Designing a minibinder for a Brevibacillus cupin domain protein

The target is a cupin domain protein from Brevibacillus.

Target sequence: MKRFSFALTYGKNVTHYDSLHLIMSRIGKLPADTYMNCAYLSPQGKIGYHQATLPQLLLVLSGDGWVRTDTSDYVYVQSGDAVYWESGEWHETITESGMVSIILEATDLFRRISMLEYTEEGNSQT

Starting binder sequence: SYKQAAAMYWKQVFNLVELIEEAREKGEPKEDEEDYAEQLIDTGEDLIDLRLAHNKIENAFKTIEQLLKVVPKDPAVKKLLIKILKKAIELNS

Co-folded model of the target and the binder:
């Protein structure tokens, strides 16, 4: 499981076409065969524990929750966070207060992501 | 925090350098390579600006070194180098 950010913090101010007060955050250049769905989780909802059949990207648009795999504890995610699962990874998404997300699935998804990846630490490189 | 943001940008710089190198080796579509190069320049600029704002001159030079590996002819590289040098002179005066 990998986590990325498309949050406002890492977005760019865009003025093309006389745009005003616009911040754009790149997400990716998706394959033509990408499945895309919107998931609406009401409070105390979940996307049940299952195995990814394709590489999968979860984009949290609003609300918050937790994700886990067979090898990780729950990790907090919120609006502007993305979660990537490899094909074959077991995963679950839960929320207490509700979450709206976009789910993308494609065979060539990972190398198409343009978001910054969350990293644990790189003190020698900061 | 500075440390977290710098680490995230730095990882993306390495990932994009690898993607460009792989695309060239495997003969992937030129528009994919050009998109990775655009992302690398944008990410590299943001990281250099962050590092200069925190007086991390050596680390800003290390960012330029990564750009030079795969986009040595891009006009942005010269502009960024000049920006780093101006900041370095400012701090030593």

Every structure and every effect on binding described here comes from computation, not experiment.

Variant 1. Arg51Glu replaces a binder arginine that hydrogen-bonds to the backbone of target Gln125. Is predicted binding stronger or weaker? Result: Weaker. The variant has no reliable docked position. Glutamate cannot donate a hydrogen bond as arginine does, which may explain the loss. The starting design remains the incumbent, the best design so far.

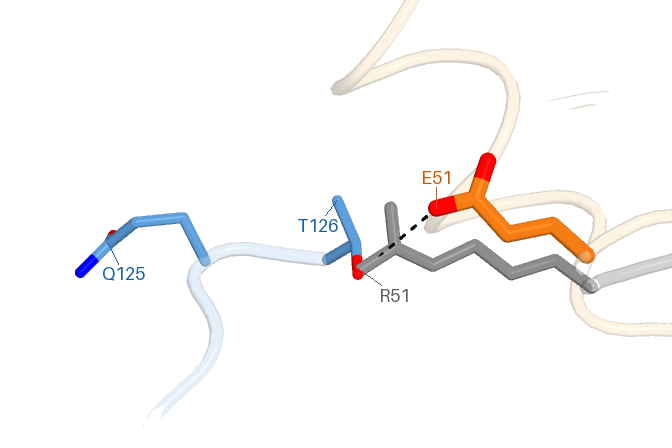
Arg51Glu beside target Gln125 and Thr126, with the old side chain gray, the new one orange and target residues blue, as in all the close-ups. Throughout, dashed lines are the polar contacts of just the one model drawn; the text follows the consensus of the predictions, so the two can differ.

Variant 2. Gln12Arg changes a residue in the binder's first helix that rests against target Leu116. Does it sacrifice predicted binding strength? Result: No, strength improves. Arg12 keeps the Leu116 contact, adds one with target Ser114 and hydrogen-bonds to the backbone of target Ile113. Its longer side chain probably lets it lie along this loop while reaching a backbone carbonyl. This variant becomes the incumbent.

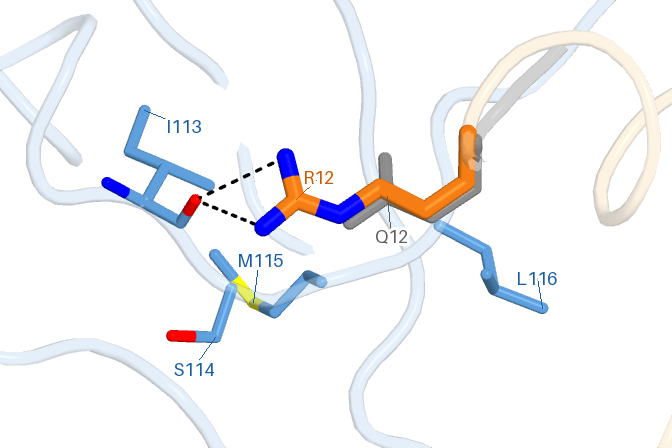
Gln12Arg with target Ile113, Ser114, Met115 and Leu116.

Variant 3. Asp46Ser removes a second-helix carboxylate that forms a salt bridge with target Lys12. Is it predicted to be affinity-enhancing, affinity-reducing or affinity-neutral? Result: Affinity-neutral. Ser46 hardly reaches the lysine, but binder Glu45 takes up a salt bridge with it, which may compensate. Elsewhere, binder Asp35 loses its pairing with target Arg26. The incumbent stays.

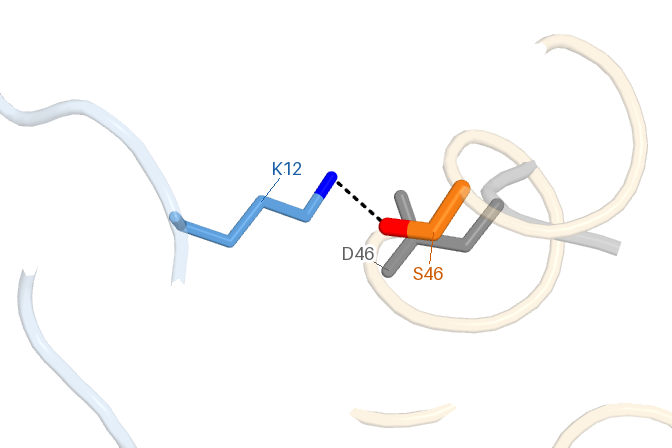
Asp46Ser near target Lys12.

Variant 4. Met8His replaces a first-helix methionine nestled among target Tyr10, Leu116, Glu117 and Tyr118. What is the computed verdict? Result: Strongly unfavourable, with much weaker binding and no dependable model of the complex. A rigid, polar ring probably fits this largely hydrophobic patch less well than a flexible, nonpolar chain. Met8 is kept.

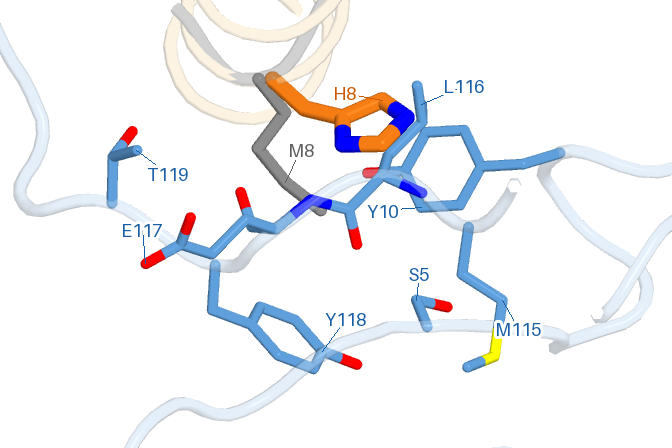
Met8His, overlaid on the earlier design's pose, with target residues including Tyr10, Leu116, Glu117 and Tyr118.

Variant 5. Trp10Gln + Asp42Glu + Asn59Leu alters three binder positions. In the incumbent, Trp10 has no consistent target contact, Asp42 pairs with target Lys12, and Asn59 hydrogen-bonds to the backbone of target Gln125. Which word fits the predicted binding, stronger or weaker? Result: Neither; about equal. Gln10 makes no lasting contact, Glu42 pairs with target Arg26 instead, and Leu59 leans on Gln125. Binder Asp32 and Asp35 lose salt bridges to target Lys29 and Arg26. Gains and losses may cancel, and none of the substitutions is carried forward.

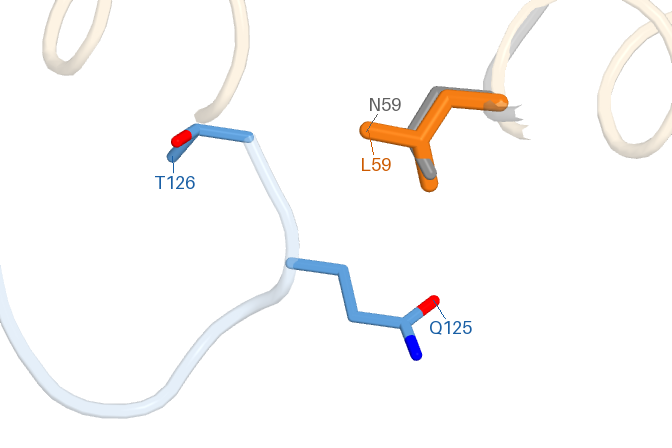
Asn59Leu with target Gln125 and Thr126.

Variant 6. Phe14Lys puts a charge at a first-helix position that does not regularly touch the target. Is binding strength sacrificed in the prediction? Result: No, strength is preserved. The new lysine also stays out of contact, so the interface probably registers little change. The incumbent stands.

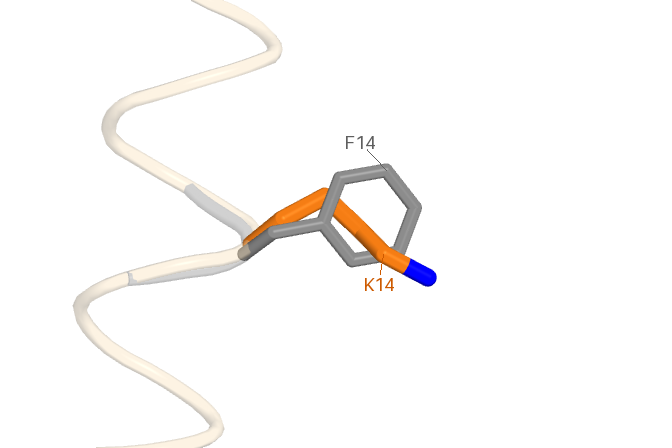
Phe14Lys, with no target residue close enough to be drawn.

Variant 7. Glu28Gln neutralises a binder loop residue that forms a salt bridge with target Arg111. Categorise its predicted effect on affinity: enhancing, reducing or neutral. Result: Neutral. Gln28 only grazes Arg111, so the salt bridge appears to contribute little, as is common when water competes for charged groups. The incumbent keeps Glu28.

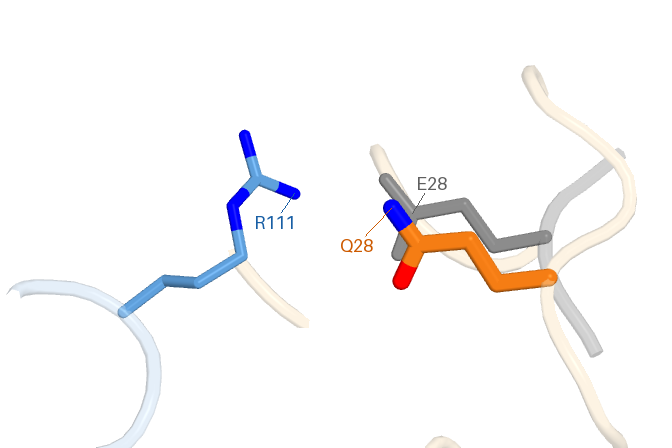
Glu28Gln beside target Arg111.

Variant 8. Arg12Asp reverses the charge of the binder residue that bonds to the target's Ile113 backbone and lies against Ser114 and Leu116. What is the verdict on predicted binding? Result: Very unfavourable, with far weaker binding. The binder can no longer be placed with confidence. Aspartate is short and cannot donate a hydrogen bond to a carbonyl, so it probably forfeits both of arginine's roles. Arg12 stays.

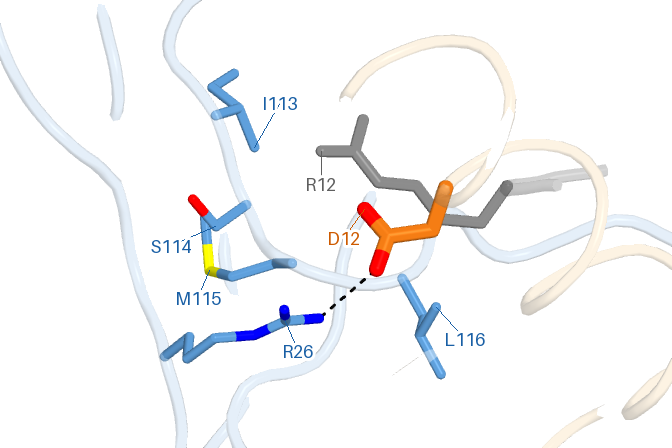
Arg12Asp with target Arg26 and Ile113 through Leu116.

Variant 9. Tyr2Met + Met8Ile + Tyr36His spans two binder helices. Tyr2 has no persistent contact in the incumbent, Met8 sits among target Tyr10 and Leu116 through Tyr118, and Tyr36 hydrogen-bonds to the backbone of target Arg111. Stronger or weaker, as modelled? Result: Much weaker, and the bound arrangement is uncertain. Branched isoleucine may fit the methionine's site poorly, or histidine may fall short of Arg111, but the effects cannot be separated. All three are discarded.

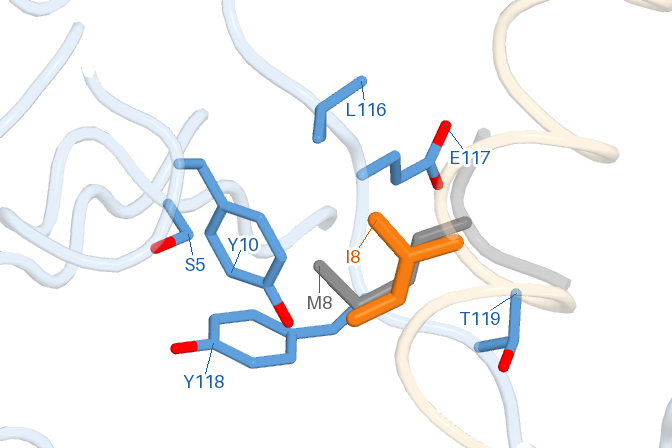
Met8Ile with target residues including Tyr10, Leu116, Glu117 and Tyr118.

Variant 10. Trp10Phe + Arg12Lys + Glu38Arg changes binder Trp10, which lacks a stable contact, Arg12, which engages target Ile113, Ser114 and Leu116, and Glu38, which pairs with target Arg26. Does the combination give up predicted strength? Result: Yes, a great deal. Phe10 touches target Thr126. Binder Lys12 still lies against Ser114 and Leu116, but its backbone partner shifts from Ile113 to Ser114, and Arg38 loses the salt bridge. The shifted bond or the charge reversal could be responsible, though neither is isolated. The incumbent holds.

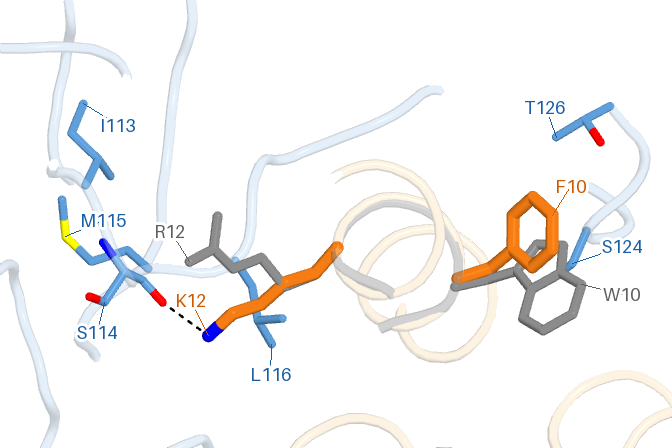
Arg12Lys and Trp10Phe with target Ile113 through Leu116, Ser124 and Thr126.

Variant 11. Ala6Ser adds a hydroxyl to a first-helix residue with no regular target contact in the incumbent. Is the expected effect affinity-enhancing, affinity-reducing or affinity-neutral? Result: Affinity-neutral. Ser6 finds no lasting partner either, which is probably why so small a change makes little difference. It is not adopted.

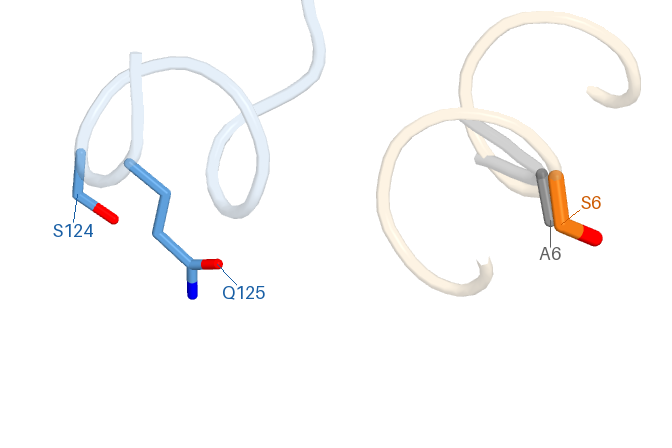
Ala6Ser near target Ser124 and Gln125.

Variant 12. Met8Arg places a long, charged side chain where binder Met8 meets target Tyr10, Leu116, Glu117 and Tyr118. What verdict does the prediction give? Result: Unfavourable, with far weaker binding. Arg8 hydrogen-bonds to Tyr10 and still touches Leu116 and Tyr118. The new bond probably cannot repay the cost of partly burying a charge. Together with the histidine result, this suggests a need for nonpolar packing, and Met8 remains.

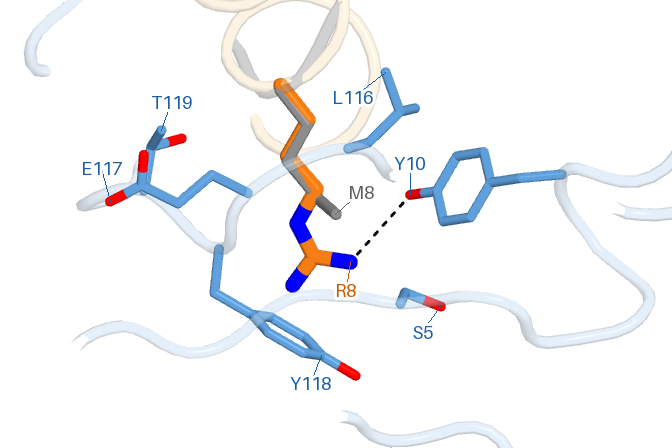
Met8Arg with target residues including Tyr10, Leu116 and Tyr118.

Variant 13. Ala5Pro + Tyr9Met + Ile41Leu involves binder Ala5, which just brushes target Tyr10, Tyr9, which lies against target Tyr10 and Leu116, and Ile41, which has no sustained contact. Pick the word for the predicted binding: stronger or weaker? Result: Stronger. Pro5 still only brushes Tyr10, Met9 touches Tyr10 but not Leu116, and Leu41 remains out of contact. These contacts do not explain the gain, and no single substitution can be credited. All three enter the new incumbent.

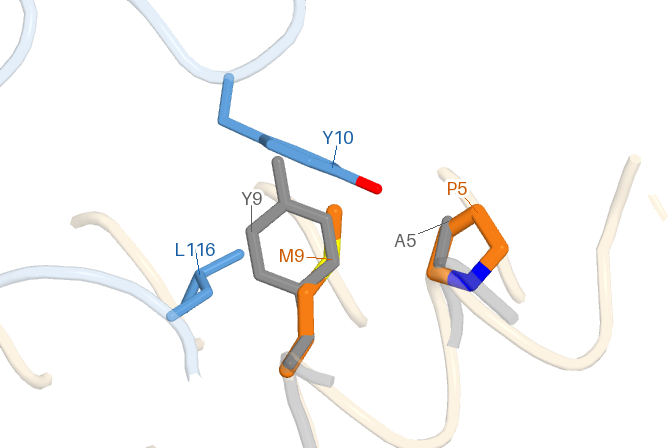
Tyr9Met and Ala5Pro with target Tyr10 and Leu116.

Variant 14. Lys86Ile removes a charge from the binder's fourth helix, at a position without consistent target contact. Does predicted binding strength suffer? Result: No, it is preserved. Ile86 is likewise off the interface, which probably accounts for the outcome. A hydrogen bond appears between binder Asn59 and the backbone of target Thr126, without evident benefit. The incumbent is unchanged.

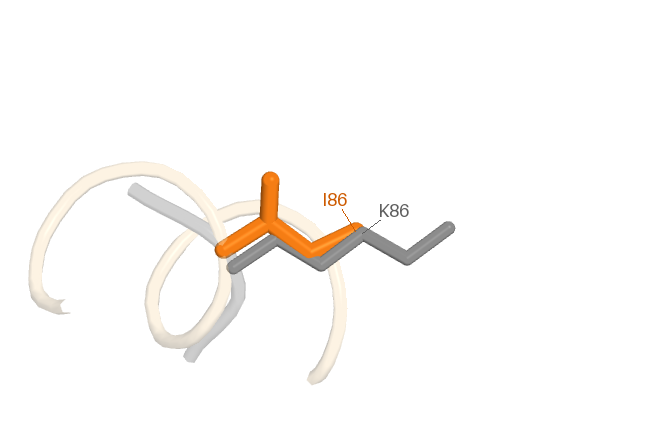
Lys86Ile, with no target residue near enough to show.

Variant 15. Lys3Arg exchanges one positive side chain for another where the binder's first helix touches target Glu121. Categorise it by predicted affinity: enhancing, reducing or neutral. Result: Neutral. Arg3 hydrogen-bonds to the backbone of target Gly122 instead, apparently trading one modest contact for another. The incumbent keeps Lys3.

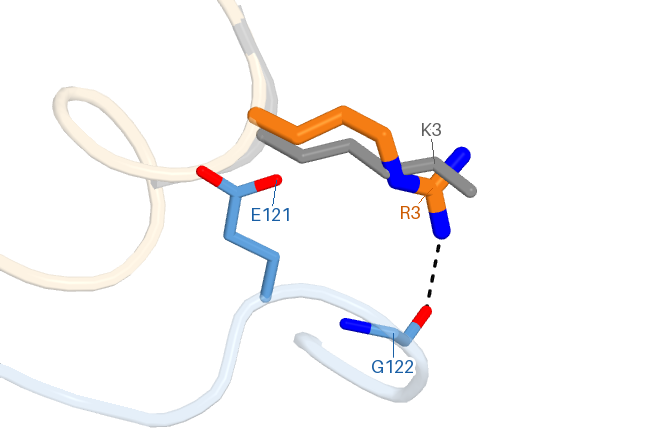
Lys3Arg with target Glu121 and Gly122.

Variant 16. Tyr36Trp enlarges the aromatic residue in the binder's second helix that hydrogen-bonds to the backbone of target Arg111. What is the modelled verdict? Result: Favourable; binding improves. Trp36 retains a bond to that backbone and also presses against Arg111. The indole ring offers both a hydrogen-bond donor and a broad face, and the added packing is the likely source of the gain. This variant becomes the incumbent.

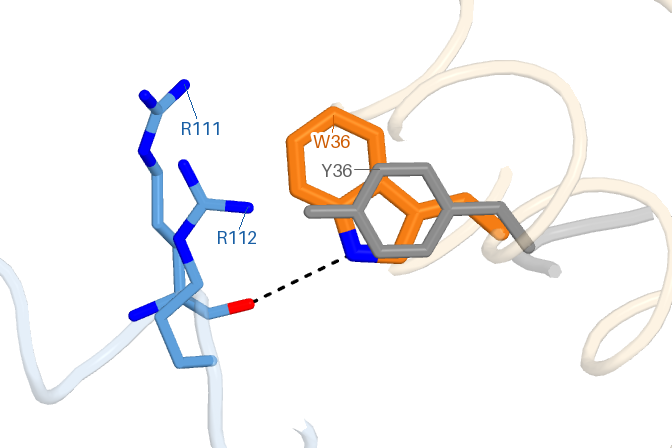
Tyr36Trp with target Arg111 and Arg112.

Variant 17. Gln4Asn shortens a first-helix residue that hydrogen-bonds to the backbone of target Thr119 and rests on target Glu121. Is binding expected to be stronger or weaker? Result: Weaker. Asn4 makes only glancing contact with target Thr119, Gly122 and Asn123. Binder Pro5 settles against target Tyr10, while binder Tyr2 loses a contact with target Thr126. The amide is the same, so the missing methylene probably leaves it short of its partner. Gln4 stays.

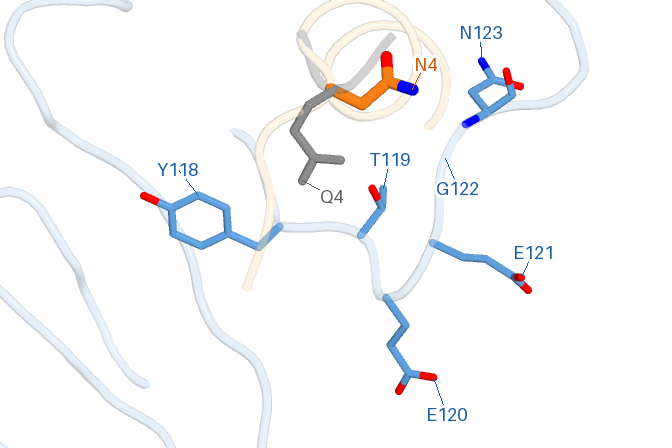
Gln4Asn with target Tyr118 through Asn123.

Variant 18. Lys11Arg + Glu28Leu + Asp42Arg changes three charged binder residues. Lys11 pairs with target Glu117, touches target Thr119 and lies near the like charge of target Lys2. Glu28 pairs with target Arg111, and Asp42 with target Lys12. Is predicted strength sacrificed? Result: Yes, it is. Arg11 keeps the Glu117 and Thr119 contacts, Leu28 scarcely meets Arg111, and binder Leu19 loses its contact with that arginine. Arg42 sits against positively charged target Lys12 and Arg26. Repulsion there is a plausible cause, though it is not tested alone. The incumbent is retained.

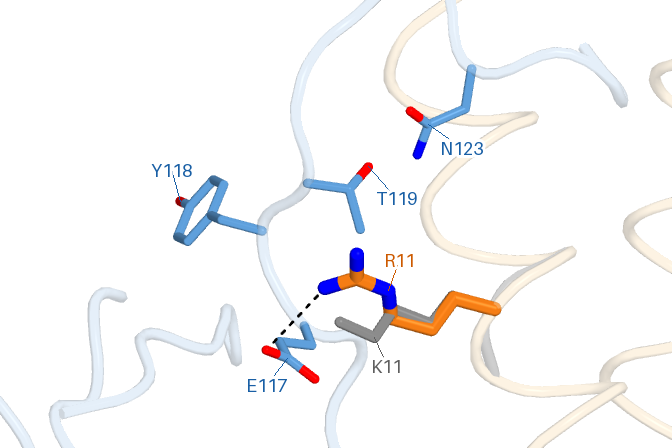
Lys11Arg with target Glu117, Tyr118, Thr119 and Asn123.

The best design overall is variant 16, carrying Ala5Pro + Tyr9Met + Gln12Arg + Tyr36Trp + Ile41Leu. It is predicted to bind far better than the starting design, and its interface is modelled with confidence.

Final binder sequence: SYKQPAAMMWKRVFNLVELIEEAREKGEPKEDEEDWAEQLLDTGEDLIDLRLAHNKIENAFKTIEQLLKVVPKDPAVKKLLIKILKKAIELNS

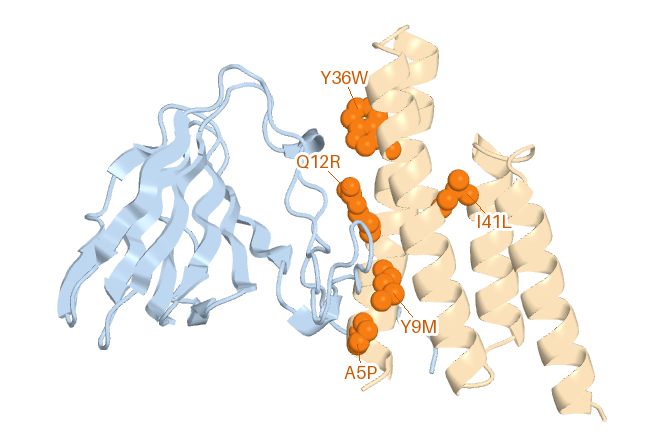
The whole final complex, with the target pale blue, the binder pale orange and side chains that differ from the start as orange spheres.

The predictions favour a binder that grips the target's stretch from Arg111 to Glu121, together with target Tyr10. Binder position 8 suits methionine, flexible and nonpolar, against target Tyr10, Leu116 and Tyr118. Position 12 suits arginine, which combines packing with a bond to the Ile113 backbone. Position 36 suits tryptophan, which both bonds to and covers Arg111, and position 4 benefits from glutamine's reach to the Thr119 backbone. Pro5, Met9 and Leu41 are supported only as a set.

Around this core, the modelled interface pairs binder Lys11 with target Glu117, and acidic binder residues with target Lys12, Arg111 and Arg112. The salt bridges from positions 28 and 46 can each be given up at little predicted cost, and positions 6, 14 and 86 tolerate the substitutions tried.

The predictions argue against histidine or arginine at binder position 8, aspartate at 12, asparagine at 4 and glutamate at 51. Less certainly, since the evidence comes from combined substitutions, they also discourage positive charges at 38 and 42, near target Arg26 and Lys12.